Design review: a minibinder against an NYN domain-containing protein from Microbacteriaceae

Target, NYN domain-containing protein (possibly one domain of it): MNIRHINTANRELHLIDIENELGTGQVKSADISRFCTFYLEANNVPADAHIVVASSSSQNLLESAFGWPGARTVWLPGQDGADRALLQIAYEENVEKRYDKVVIASGDHIFAEAAEALQNLGVKVKVFARAVFVSVLLQSACNDIELYSAEDFSLAA
Starting binder, 86 residues: MAKKEFLSENGTATVKIISIKEIEEEFEADEVLSKEELIDFILDAVERIIKLGEDRVPNMEPIFRDDDGKVYIVTLEVIFKKKEEQ

Folding the sequences together gives this model.
Amino acid sequence: MNIRHINTANRELHLIDIENELGTGQVKSADISRFCTFYLEANNVPADAHIVVASSSSQNLLESAFGWPGARTVWLPGQDGADRALLQIAYEENVEKRYDKVVIASGDHIFAEAAEALQNLGVKVKVFARAVFVSVLLQSACNDIELYSAEDFSLAA
Amino acid sequence: MAKKEFLSENGTATVKIISIKEIEEEFEADEVLSKEELIDFILDAVERIIKLGEDRVPNMEPIFRDDDGKVYIVTLEVIFKKKEEQ
Repeated sequence: MNIRHINTANRELHLIDIENELGTGQVKSADISRFCTFYLEANNVPADAHIVVASSSSQNLLESAFGWPGARTVWLPGQDGADRALLQIAYEENVEKRYDKVVIASGDHIFAEAAEALQNLGVKVKVFARAVFVSVLLQSACNDIELYSAEDFSLAA
Repeated sequence: MAKKEFLSENGTATVKIISIKEIEEEFEADEVLSKEELIDFILDAVERIIKLGEDRVPNMEPIFRDDDGKVYIVTLEVIFKKKEEQ
């Protein structure tokens, strides 16, 4: 009988640019909830994973907090606010010392440098992005890329 | 940790301020919340959690500018405890 892995070494951080993943600057909790369900299954997210959902407005912050139960919700205003909020976490919160795996849920090229830096520090990095939006630069920077389509994520009710 | 309770017919919502951290980043005047807008944000979260009956919304990090112009990140949690029936 295998002993249940009470002391798991795999701690995962999920950095989610919800506006990029949903393809809109005005997100709704219902759509976020559907994406959350899709995301958690597609990435086999363990219950103890740390999940950060970032946005670029206080309205989207509120929608995210109610749409993604248990997530840390963050924001920065201005150009690329969601991206900058996630990058700040990646660079400033000792991620390489705290996590064995990081998932970047965005196709934006701005994450390429952070992905490469984390991998160079021994962190497993996965990119989970919509195929039509993923940058070539981000793909070249990360060894583990999963792309999905609008049909994979269907929000049609 | 500062907290405030809001009573409703179905239970009690509690807002907890987990932390407040001053930040040096400069923003345009209307890019972050005013103090009044932060209060409105919190009240909107309270009304929503009561309406939905959710137990908890942890770890929201709004940013606001206080009356003396300093900018803060506030970490908030909102908890809803239903009356005696769980």

The structures described here are computed, and every verdict on binding rests on a predicted score for the interface; nothing was measured.

The site on the target is largely greasy, with charges near its edges. L61, L62, A65 and F66 lie on a helix, with S58 and E63 nearby. Beside them runs a strand containing R72, T73, V74 and W75, followed by a loop with P77. S29 and R84 sit on other helices.

The starting binder meets this surface with three regions. Its first loop places E25 in a salt bridge with the target's R84, sets F27, E31 and V32 against P77, and rests L33 on S58. Its helix 1 lays F41 over S58, L61 and L62, and brings A45, I49 and L52 to F66. R48, on the same helix, touches L62 and F66, forms a hydrogen bond to S29 and pairs with E63. Further along, the binder's N59 and E61 make backbone hydrogen bonds to the target strand, E61 also forms a salt bridge with R72, and M60, P62 and I63 cover A65, L61 and W75. This starting design was the first "current lead"; each step below was compared with the lead of its moment.

Step 1. E31→Y + L33→F. With these two loop swaps, the design was a poorer predicted binder than the current lead. In the lead, E31 lay against the target's P77 and L33 against its S58. The model gave no trustworthy placement for Y31 or F33, so there are no new contacts to compare. Both replacements are bulky aromatics, which this loop may not accommodate easily, but the pair cannot be separated. The lead was unchanged.

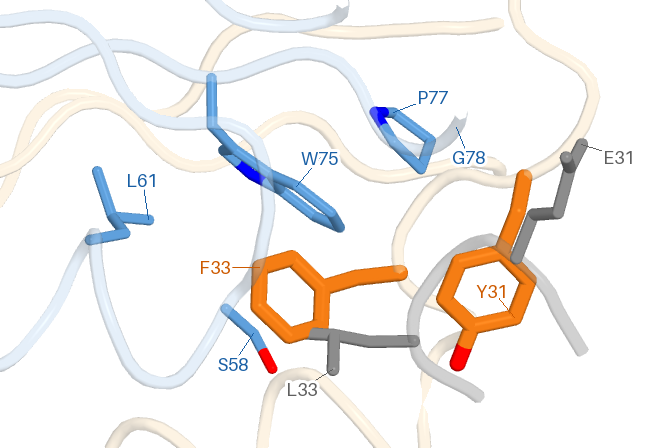
The swaps E31→Y and L33→F, with the old side chains in gray, the new ones in orange, and the target's S58, L61, W75, P77 and G78 in blue. Here and below, any dashes link polar atoms that lie close in one sampled model; a bond that most other predictions lack is treated as absent in the text.

Step 2. S8→A + R56→I. Predicted affinity increased by a large margin. Residue 8, on the binder's strand 1, had no lasting contact with the target before or after. Residue 56, on strand 3, had none as arginine, but as isoleucine it rested on the target's P69. Elsewhere, F27 gained contact with L76, while N59 lost its backbone hydrogen bond to T73. A nonpolar side chain probably suits a proline better than a charged one, though the two swaps were made together and the credit cannot be assigned. A8 and I56 were carried forward in the new lead.

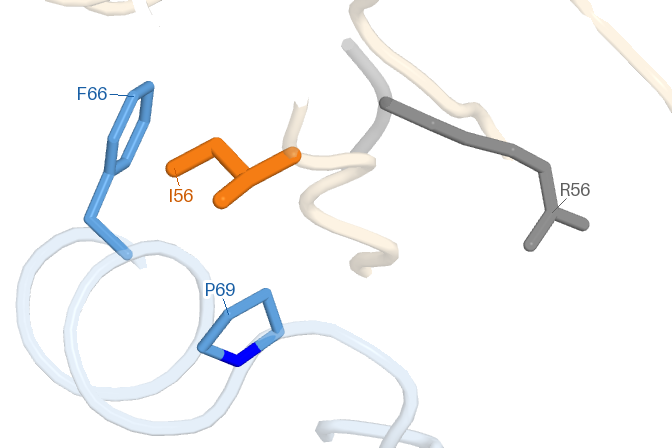
The swap R56→I, shown with the target's F66 and P69.

Step 3. L52→Y. This single swap on helix 1 was predicted to impair binding severely. L52 had been lying against the target's F66. Y52 kept no lasting contact with the target, and the binder settled in a different pose altogether. Tyrosine is larger than leucine and carries a polar hydroxyl, so it may not fit the space beside F66. The lead stayed as it was, with L52.

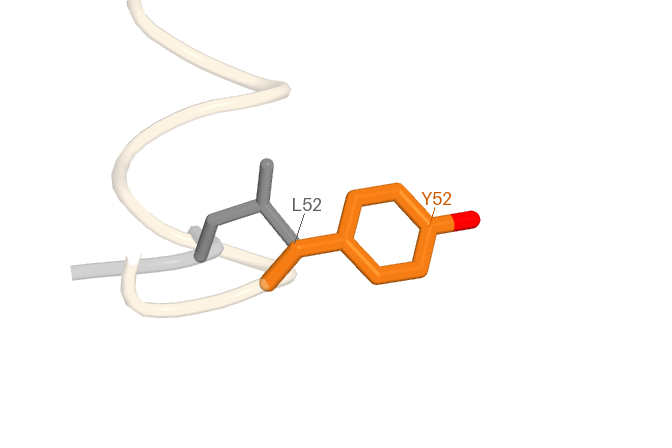
The swap L52→Y, with the old binder laid onto the new pose and no target residue close enough to be drawn.

Step 4. F41→L + I49→V. The modelled interface deteriorated sharply. Both positions are on helix 1: F41 had covered the target's S58, L61 and L62, and I49 had touched F66. The predicted placement of L41 and V49 was too uncertain for their contacts to be read. Each swap removes hydrophobic bulk from a greasy part of the site, which may be the cause, but the result does not show which loss mattered more. F41 and I49 remained in the lead.

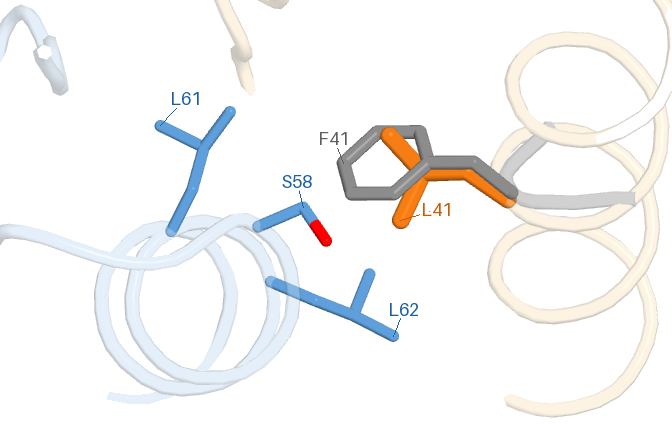
The swap F41→L, with the variant laid onto the earlier design's pose beside the target's S58, L61 and L62.

Step 5. I49→A. Predicted affinity decreased greatly. This swap stood alone, so the drop belongs to position 49. Isoleucine had lain against the target's F66; alanine is much smaller, and probably leaves that aromatic ring poorly covered. Once more the model offered no reliable pose, so that reason rests on the lost bulk rather than on an observed new contact. I49 was retained.

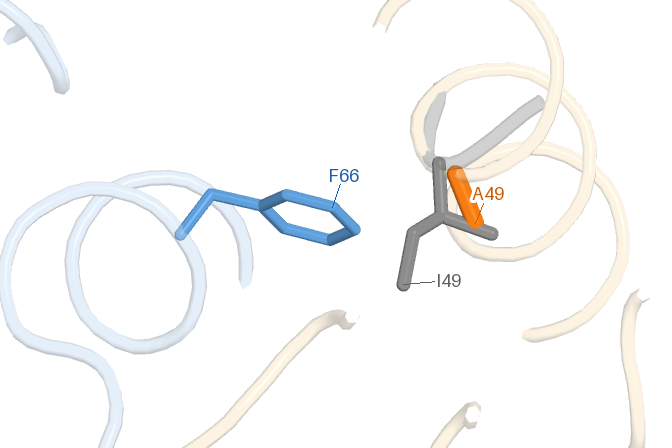
The swap I49→A, with the variant laid onto the earlier design's pose beside the target's F66.

Step 6. L33→K + L52→F. The result was a far poorer predicted binder. In the lead, L33 in the first loop touched the target's S58, and L52 on helix 1 touched F66. Neither K33 nor F52 held a lasting contact, and the whole binder took up a different pose. Phenylalanine is bulkier than leucine, so crowding at position 52 is a plausible factor, but the new charge at 33 could equally have contributed. Neither swap was kept.

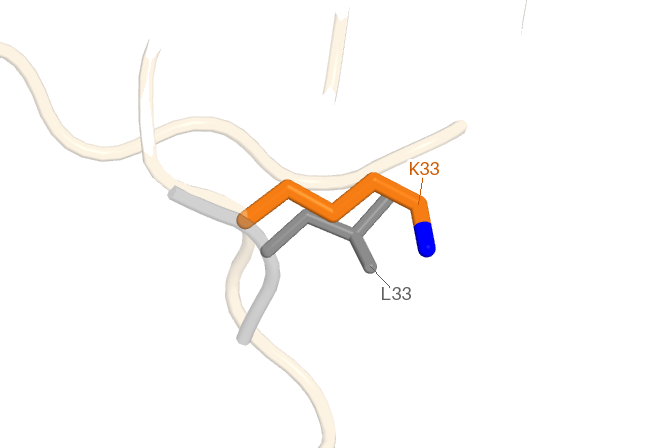
The swap L33→K, with the old binder laid onto the new pose and no target residue close enough to be drawn.

Step 7. P58→L + F64→I. The modelled interface improved clearly. Position 58 is on strand 3, where proline already touched the target's A65 and F66; leucine kept both contacts. Position 64, on strand 4, had no lasting target contact with either residue. Around them, V32 reached W75, V57 formed a backbone-to-backbone hydrogen bond with G70, and the side chain of N59 bonded to the backbone of G70. In exchange, F27 lost L76, A45 lost F66 and R48 lost L62. Leucine's nonpolar side chain is a natural match for A65 and F66, but the contacts do not show which swap brought the gain. L58 and I64 joined A8 and I56 in the new lead.

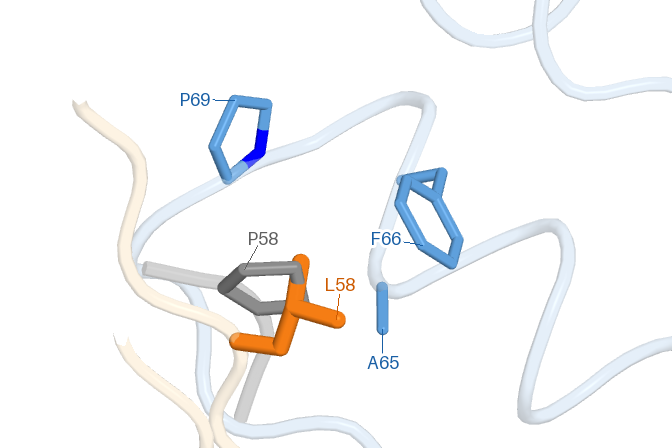
The swap P58→L, shown with the target's A65, F66 and P69.

Step 8. I56→G + I73→D. Together these were predicted to impair binding severely. I56 on strand 3 had rested on the target's P69; glycine, with no side chain beyond a hydrogen, left that contact empty. I73, on strand 5, did not touch the target, and neither did D73. L52 also lost its contact with F66. Losing the hydrophobic cover over P69 is a likely part of the problem, yet a new negative charge at 73 might have disturbed the binder itself. The lead did not change.

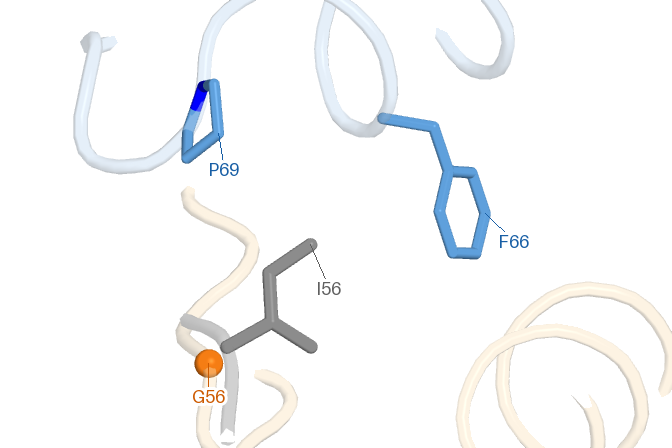
The swap I56→G, shown with the target's F66 and P69.

Step 9. F27→Y + R48→I. Predicted affinity fell by a wide margin. F27, in the first loop, had lain against the target's P77. R48, on helix 1, had been bonded to S29, paired with E63 and in contact with F66. Neither Y27 nor I48 kept any of this. The pose shifted, and E25 lost its salt bridge with R84, V32 its contact with W75, and M60 its contact with L62. Isoleucine has no charge to offer E63, which probably hurt, although the share due to Y27 is unknown. F27 and R48 stayed.

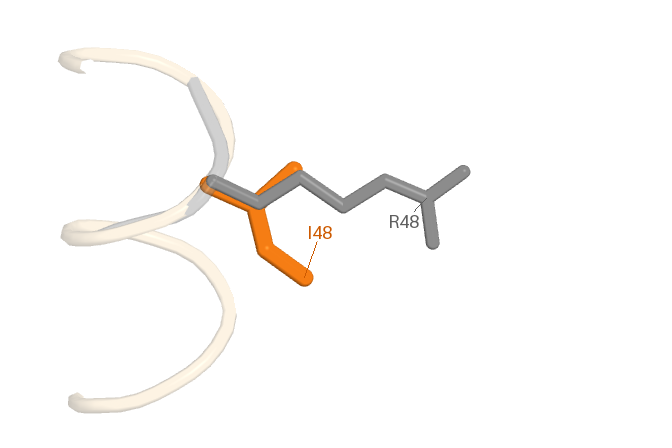
The swap R48→I, with the old binder laid onto the new pose and no target residue close enough to be drawn.

Step 10. I56→N. The modelled interface became much worse, this time from one swap. I56 had touched the target's P69; N56 lost that contact and only grazed F66. Several neighbors suffered too: V32 no longer reached W75, N59 lost its hydrogen bond to the backbone of G70, and the backbone of E61 lost its bond to W75. Asparagine is polar, and so probably a weak partner for a proline. The lead kept I56.

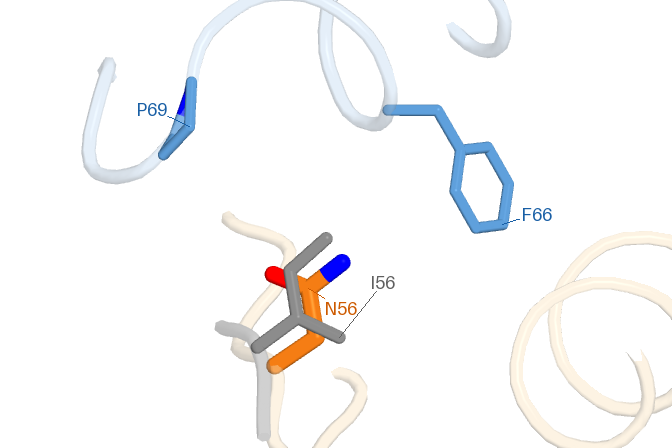
The swap I56→N, shown with the target's F66 and P69.

Step 11. V57→I. Predicted binding was essentially unchanged. On strand 3, residue 57 met the target through a backbone-to-backbone hydrogen bond with G70, and that bond was present with either side chain. Valine and isoleucine are both nonpolar and differ little in size, which fits the even result. With nothing gained, V57 stayed in the lead.

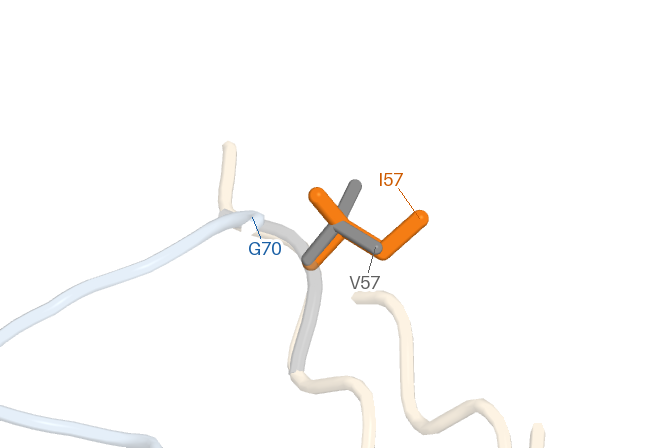
The swap V57→I, shown with the target's G70.

Step 12. I56→R + M60→L. This pair made a far poorer predicted binder. R56 still touched the target's P69 and even added a side-chain hydrogen bond to the backbone of F66. M60, also on strand 3, had covered L61, L62 and A65, whereas L60 reached only L61. V32 lost W75, L52 lost F66, and V57 lost its backbone bond with G70. Leucine's shorter reach may explain the narrower contact at 60, but the two swaps cannot be judged apart. Both were dropped.

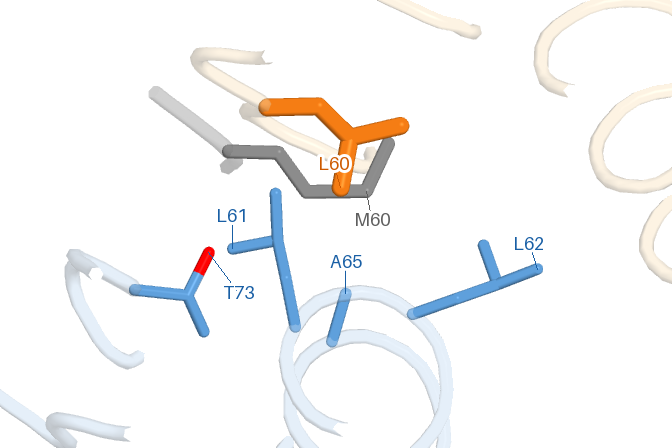
The swap M60→L, shown with the target's L61, L62, A65 and T73.

Step 13. L33→Y. Binding was predicted to weaken, though not drastically. Y33 kept the loop's contact with the target's S58 and added a hydrogen bond to it, and I63 gained contact with L76. Against that, F41 lost its touch on S58. The larger tyrosine may have crowded F41 away, but the contacts alone do not really account for the decline. L33 was kept.

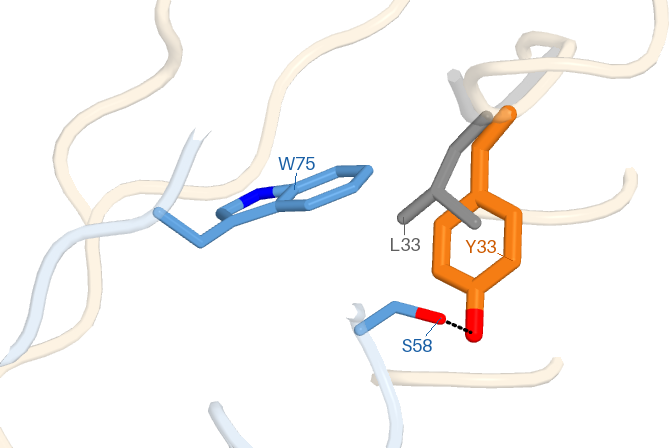
The swap L33→Y, shown with the target's S58 and W75.

Step 14. E31→F. The modelled interface deteriorated badly. F31 held the contact with the target's P77 and extended it to G78, while F27 and I63 both gained L76. The one recorded loss was V32's contact with W75. On contacts alone this looks like a fair trade, so they do not explain the size of the drop. E31 remained in the lead.

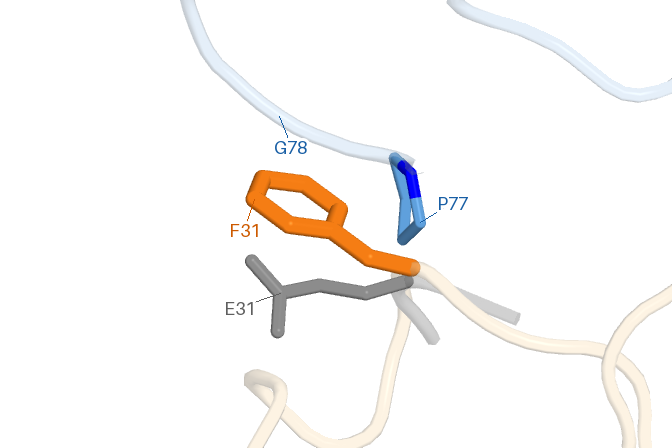
The swap E31→F, shown with the target's P77 and G78.

Step 15. I23→K. The variant was a clearly better predicted binder. Residue 23 is in a loop, and as isoleucine it had no lasting contact with the target. Lysine formed a hydrogen bond to the target's Q88. A polar, charged side chain can bond to glutamine where isoleucine's cannot, which probably accounts for the gain. K23 was carried forward.

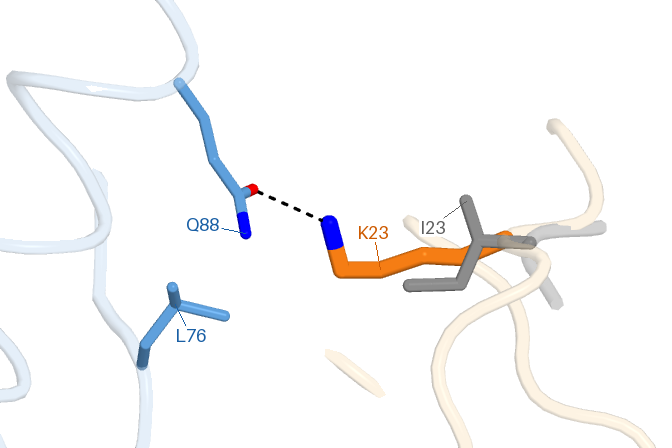
The swap I23→K, shown with the target's L76 and Q88.

The last lead was also the best design overall, and by a large margin a better predicted binder than the start. It carries A8, K23, I56, L58 and I64.

Final binder: MAKKEFLAENGTATVKIISIKEKEEEFEADEVLSKEELIDFILDAVERIIKLGEDIVLNMEPIIRDDDGKVYIVTLEVIFKKKEEQ

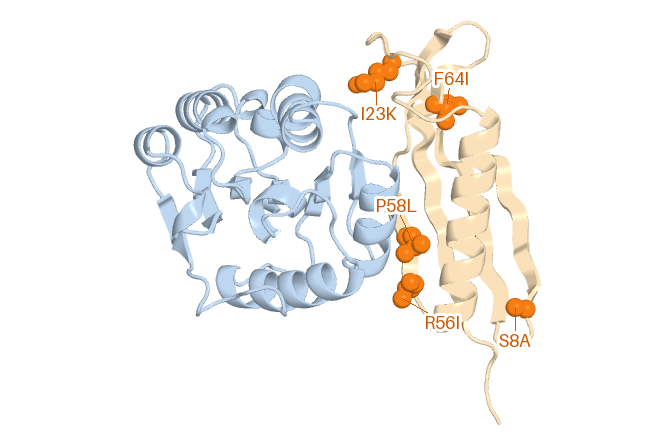
The whole final complex, with the target in pale blue, the binder in pale orange, and the side chains that differ from the start as orange spheres.

What does this target want from a binder? Above all, the predictions favor hydrophobic side chains of the right size over its greasy helix. I49 and L52 both meet F66, and trimming the first to alanine or enlarging the second to tyrosine was costly on its own. F41, across S58, L61 and L62, and M60, across L61, L62 and A65, look worth keeping, though each was tested only alongside another swap.

On strand 3, the predictions favor isoleucine at 56 against P69. Asparagine failed there alone, and glycine and arginine failed in pairs; arginine did so despite still touching P69, so contact by itself is not enough. Leucine at 58 suits A65 and F66, with its share of the gain unproven. Position 57 accepts valine or isoleucine, since its link to G70 runs through the backbone.

At the polar edges, matched partners are favored: K23 with Q88, E25 with R84, E61 with R72, and R48 with S29 and E63. Of these, only K23 was tested by itself, and R48 was replaced only together with F27.

In the first loop, the predictions favor leaving E31 and L33 alone. Phenylalanine at 31 and tyrosine at 33 each lowered predicted affinity while keeping or adding contacts, a reminder to judge the whole interface rather than one new touch.